User: Which surface does this 92-residue minibinder cover on its target, the GntR-type helix-turn-helix domain of Mycobacterium tuberculosis Rv0494?

Target: QRVDERIATTIADAILDGVFPPGSTLPPERDLAERLGVNRTSLRQGLARLQQMGLIEVRHGSGSVVRDP

Starting binder: MSLESKRYEMLLRDKNGEELSGKSMLFVNDETNTVVAFVSMVDIKKGSVYAVDQFAFSLDDVSLDGAFDEMIEELKKKYPGLEVLESREVKQ

Predicted complex (target, then binder):
Amino acid sequence: QRVDERIATTIADAILDGVFPPGSTLPPERDLAERLGVNRTSLRQGLARLQQMGLIEVRHGSGSVVRDP
Amino acid sequence: MSLESKRYEMLLRDKNGEELSGKSMLFVNDETNTVVAFVSMVDIKKGSVYAVDQFAFSLDDVSLDGAFDEMIEELKKKYPGLEVLESREVKQ
Repeated sequence: QRVDERIATTIADAILDGVFPPGSTLPPERDLAERLGVNRTSLRQGLARLQQMGLIEVRHGSGSVVRDP
Repeated sequence: MSLESKRYEMLLRDKNGEELSGKSMLFVNDETNTVVAFVSMVDIKKGSVYAVDQFAFSLDDVSLDGAFDEMIEELKKKYPGLEVLESREVKQ
């Protein structure tokens, strides 16, 4: 979906730029979706893309962990 | 939905004189009528995460263009003695 691709790109750029540093935890999914102004389904799709890219380890119920690129 | 953001880089110093590298992303959340700021600081010598924080400001009070300064004021409240030595907006 186009929205989930934009979410993934935005967060990937933030990770690579250091806004979310390696070893840190992203906000929990509900909180992150609220902050970004996106629905949780689109966010989950974006996070799945980030995990496939190796940028995060998805954790349901808690924030996903940012991996070292 | 808006994914437009502004990015900033900072060089900071904590109360103990340790230099920190700061990075932030700020954007408008149209659903809550707020500017949301994500910010991290990494200790330069140690390479370790010093802080990861987030703040939200009402668009009634703060514009996206002014939100960086408000984020800095909130950081200084949370981390007494924090100094911002340099800052710049990262062009996209």

Reply: Its strands lie across the target's helical residues A14, L32, R35 and L36, and the loop from G18 to P21. All structures and binding changes here come from computational prediction, not measurement. Each candidate is compared with the reference, the best design so far.

User: What do L3Q, S24V and N29Y in the binder do to binding?

Reply: They weaken predicted binding, so the start remains the reference. Binder N29 hydrogen-bonds to the backbone of target E34 and R35, whereas tyrosine rests against L36 and V38. Binder position 3 leaves target R6, and position 24 still only grazes target V19. The lost hydrogen bonds may matter, but the whole pose also shifts.

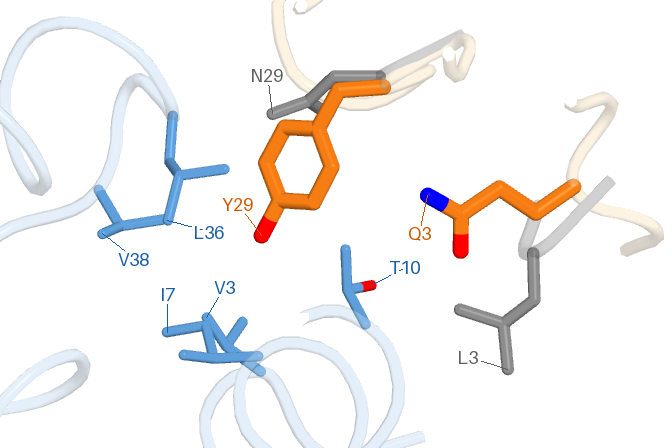
N29Y and L3Q near target T10, L36 and V38, with the old binder overlaid on the new pose, old side chains gray, new ones orange and target residues blue. Here and below, any dashes link polar atoms that lie close in one sampled model; the text follows the consensus of the predictions, so the two can differ.

User: Would R7K with M25F be expected to raise or lower binding?

Reply: Lower it, most likely. Binder K7 trades contact with target D13 for a salt bridge to D17. Binder F25 keeps target A14 and V19 but loses T10. A rigid ring may fit less well than flexible methionine, though neither substitution is tested alone.

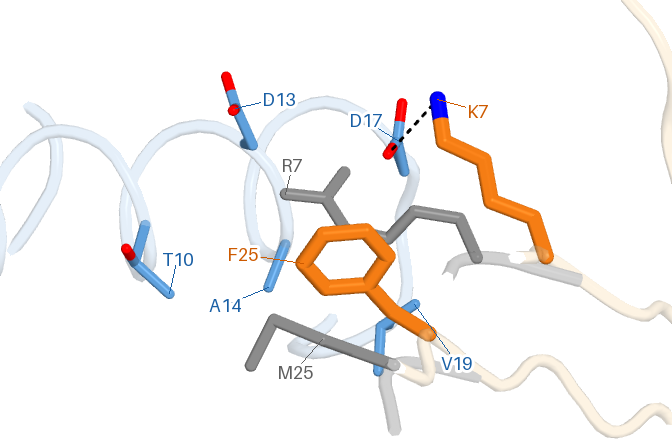
M25F and R7K beside target T10, D13, A14, D17 and V19.

User: Say what S40M does to the interaction.

Reply: It greatly loosens the modelled interaction. Binder S40, on the third strand, hydrogen-bonds to the backbone of target G18 and V19 and touches P21. With methionine, no reliable bound arrangement emerges, suggesting too little room for a long side chain against this loop.

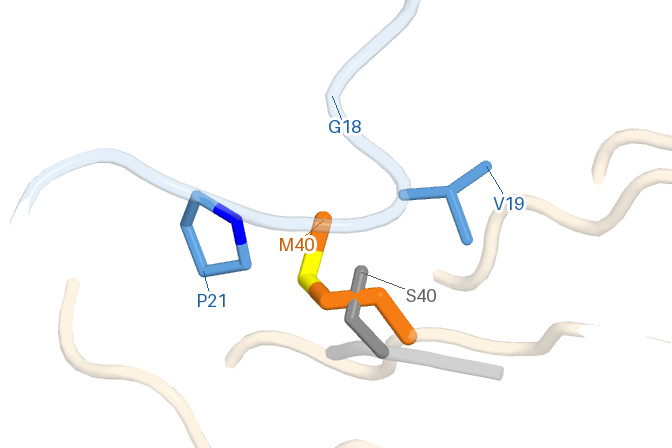
S40M beside target G18, V19 and P21.

User: Do N29K and V49T compromise recognition of the target?

Reply: No, predicted recognition improves, and this candidate becomes the reference. Binder K29 hydrogen-bonds to the backbone of target L36 instead of E34 and R35, while binder loop position 49 moves from target P21 to S24, a plausible neighbour for polar threonine. Binder E31 also gains a salt bridge to target R6. Either substitution could be responsible.

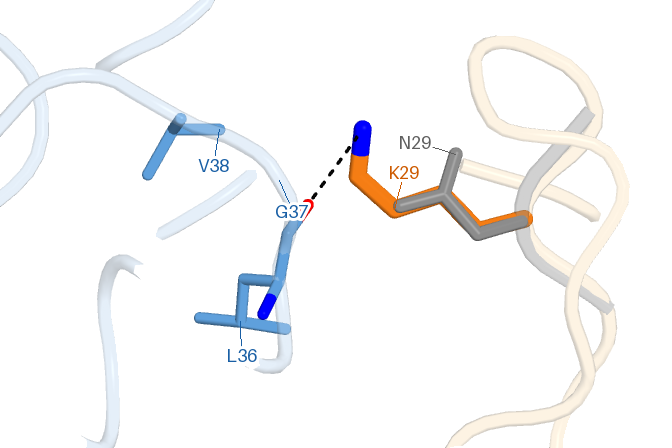
N29K near target L36, G37 and V38, with the old binder overlaid on the new pose.

User: What do L3K, S40G and E70S do to binding?

Reply: They strengthen predicted binding, and all three carry forward. Binder positions 3 and 70 have no lasting target contact before or after. Binder G40 gives up serine's contact with target P21 and bonds to V19 backbone to backbone. Removing the side chain may let the strand settle against the loop, although glycine's contribution is not isolated.

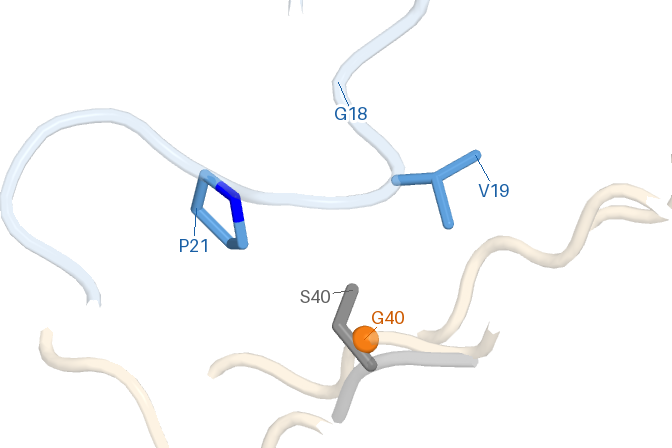
S40G beside target G18, V19 and P21.

User: Relative to this reference, should G81D raise or lower binding?

Reply: Lower it, most likely. Neither residue at this binder loop position steadily touches the target. Elsewhere, salt bridges to target D13 appear, while binder V52 loses target P27 and binder Q54 loses its bond to target D31. The contacts do not clearly explain the decline.

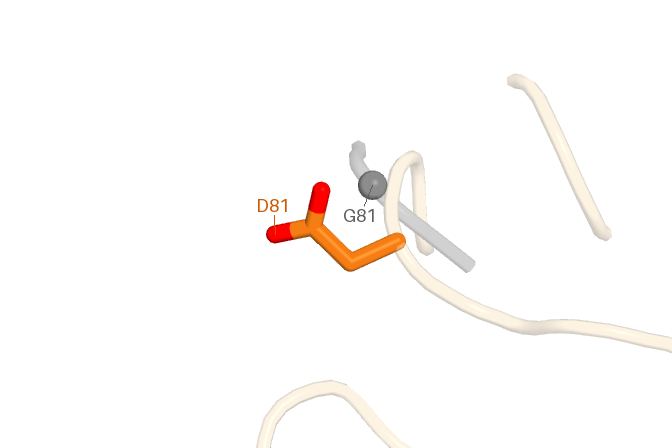
G81D, with no target residue near enough to draw.

User: Say what K29N does to the interaction.

Reply: It tightens the modelled interaction, giving a new reference. Lysine at this second-strand position by now only leans on target L36, whereas the restored asparagine hydrogen-bonds to that residue's backbone. Binder V36 also regains target R35. A short amide seems better suited here, which hints that the earlier paired gain owes more to V49T, though the surrounding sequence differs.

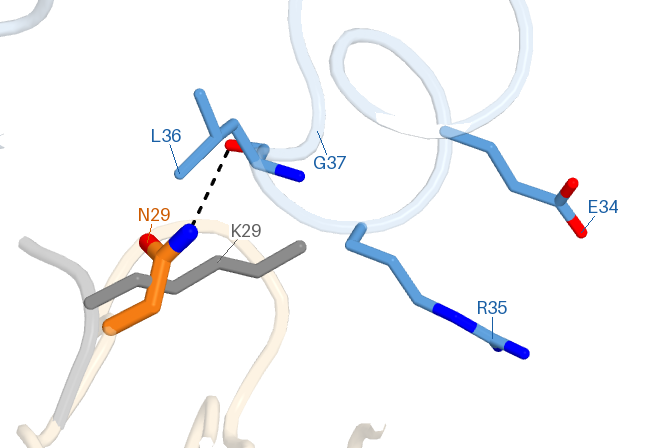
K29N beside target E34, R35, L36 and G37.

User: Do G40N, V42K and G47T compromise recognition?

Reply: Yes, predicted recognition suffers severely, with no dependable placement of the binder. In the reference, binder G40 bonds to target V19, binder V42 sits against target P21, and binder G47 makes no steady contact. Crowding at position 40 would fit the methionine result, but the other substitutions may contribute.

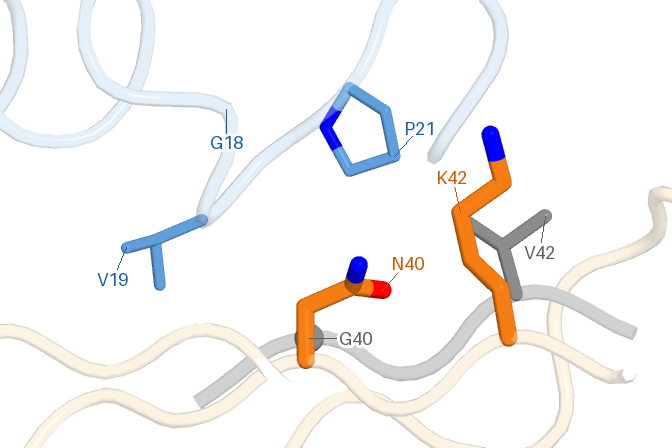
G40N and V42K near target G18, V19 and P21.

User: What do V36I and Q54V do to binding?

Reply: Nothing notable; predicted binding holds steady, and the reference stays. Binder position 36 moves from target R35 to L36. On the binder's fourth strand, V54 keeps glutamine's contacts with target P27, L32 and R35, losing the hydrogen bond to D31 but bonding to R35 through its own backbone. These exchanges may roughly cancel.

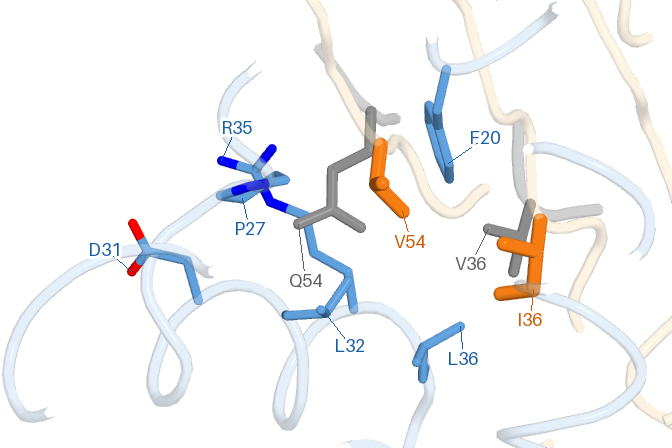
Q54V and V36I among target P27, D31, L32, R35 and L36.

User: Would R7H with F38W be expected to raise or lower binding?

Reply: Neither; binding likely stays about the same, and they are not kept. Binder F38, on the third strand, meets target F20 and L32, and tryptophan additionally reaches T10, I11, A14 and L36. Binder H7 replaces the salt bridge to target D17 with a hydrogen bond. Broader packing might offset the lost charge pairing, or both changes might matter little.

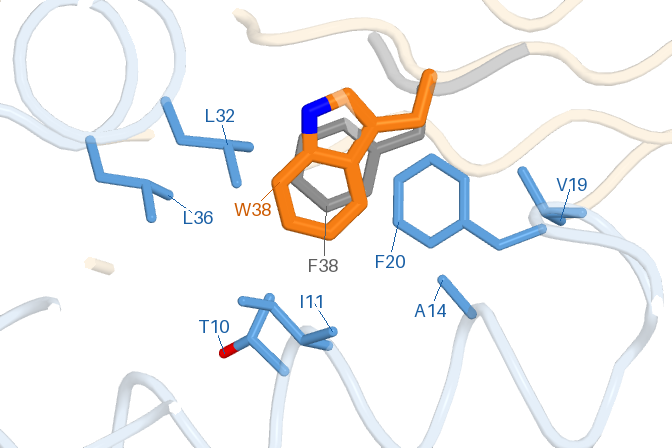
F38W among target T10, I11, A14, F20, L32 and L36.

User: Say what K23R, F38K and Q54A do to the interaction.

Reply: They loosen it sharply in the prediction, leaving no trustworthy complex. In the reference, binder K23 lies against target G18 and V19, while binder F38 and Q54 both meet target L32. Placing a charge in that hydrophobic patch is a plausible cause, perhaps compounded by shortening position 54.

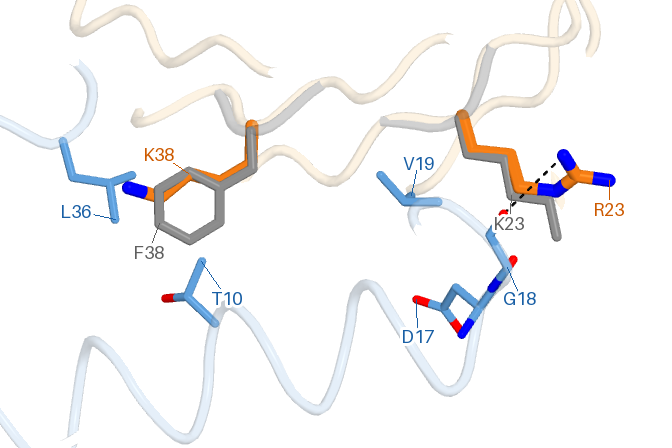
F38K and K23R near target T10, D17, G18, V19 and L36, with the old binder overlaid on the new pose.

User: Does F38T alone compromise recognition?

Reply: Yes, computed recognition is badly compromised, and the binder finds no convincing position. Small, polar threonine probably cannot cover target F20 and L32 as the ring does. This single substitution points to a need for hydrophobic bulk here.

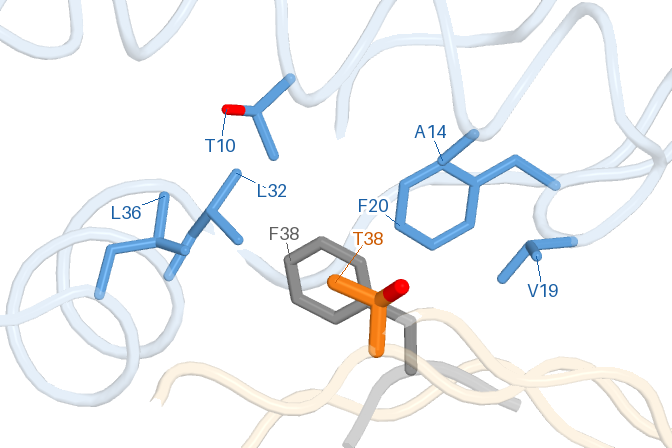
F38T near target A14, F20, L32 and L36.

User: What do F27Y, V42N and Q54L do to binding?

Reply: They weaken predicted binding greatly. Binder Y27 keeps target T10 but loses L36, and binder N42 only brushes target P21. Binder L54 retains glutamine's packing but cannot make its hydrogen bond to target D31. The bond from binder G40 to target V19 also disappears. Added polarity at two nonpolar contacts may hurt, but the effects cannot be separated.

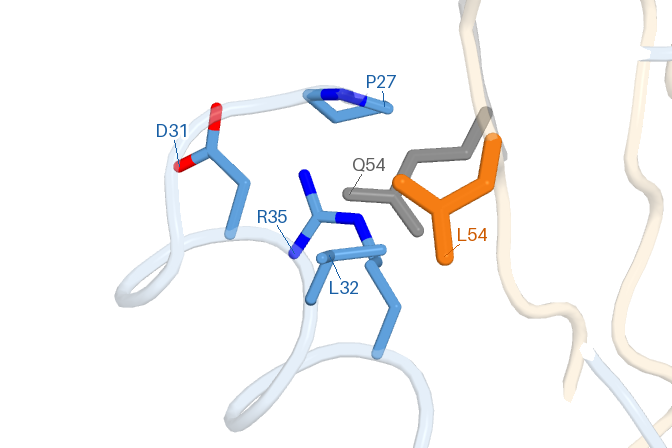
Q54L beside target P27, D31, L32 and R35.

User: Should R7Y, T32F and Q54W raise or lower binding?

Reply: Lower it, most likely, and by a lot. Binder Y7 hydrogen-bonds to target D17 without the salt bridge, and binder loop residue F32 lies against target G37 and V38, where threonine hardly touches the surface. Binder W54 reaches target I11, F20 and L36 but loses P27 and D31. Binder K23, F27 and V36 each lose contacts, so the large rings may disturb the existing fit.

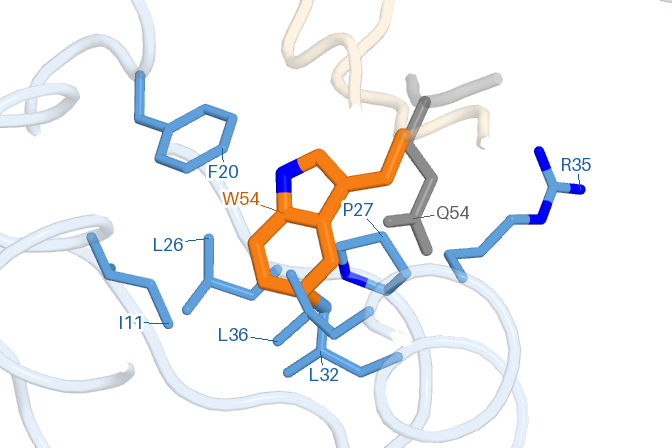
Q54W among target I11, F20, P27, L32, R35 and L36.

User: Which design comes out best overall?

Reply: The candidate that restores N29, which is predicted to bind far better than the start. It carries L3K, S40G, V49T and E70S.

Final binder: MSKESKRYEMLLRDKNGEELSGKSMLFVNDETNTVVAFVGMVDIKKGSTYAVDQFAFSLDDVSLDGAFDSMIEELKKKYPGLEVLESREVKQ

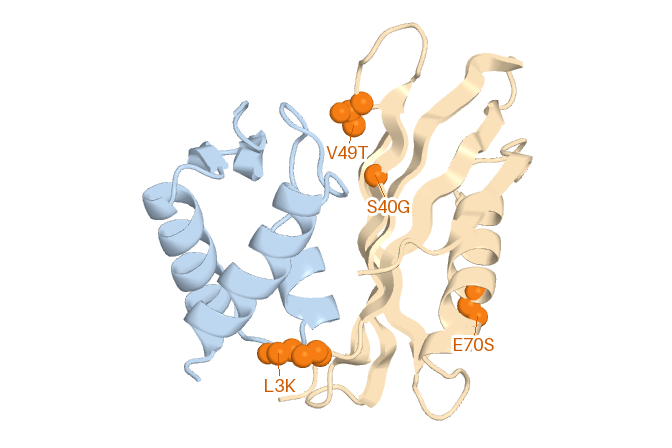
The final complex, with the target pale blue, the binder pale orange and side chains that differ from the start as orange spheres.

User: What does this target want from a binder?

Reply: The predictions favor an aromatic residue at binder position 38 against target F20 and L32, a tiny residue at binder position 40 beside target V19, and asparagine at binder position 29 to bond with the target backbone.

With less certainty, since these positions change only in groups, they favor nonpolar binder M25, F27 and V42 against target A14, L36 and P21 respectively. The same holds for binder R7 near target D17, binder T49 near target S24, and a modestly sized glutamine or valine at binder position 54.

They argue against long side chains at binder position 40, small polar or charged ones at 38, aspartate at 81, and adding several large rings at once.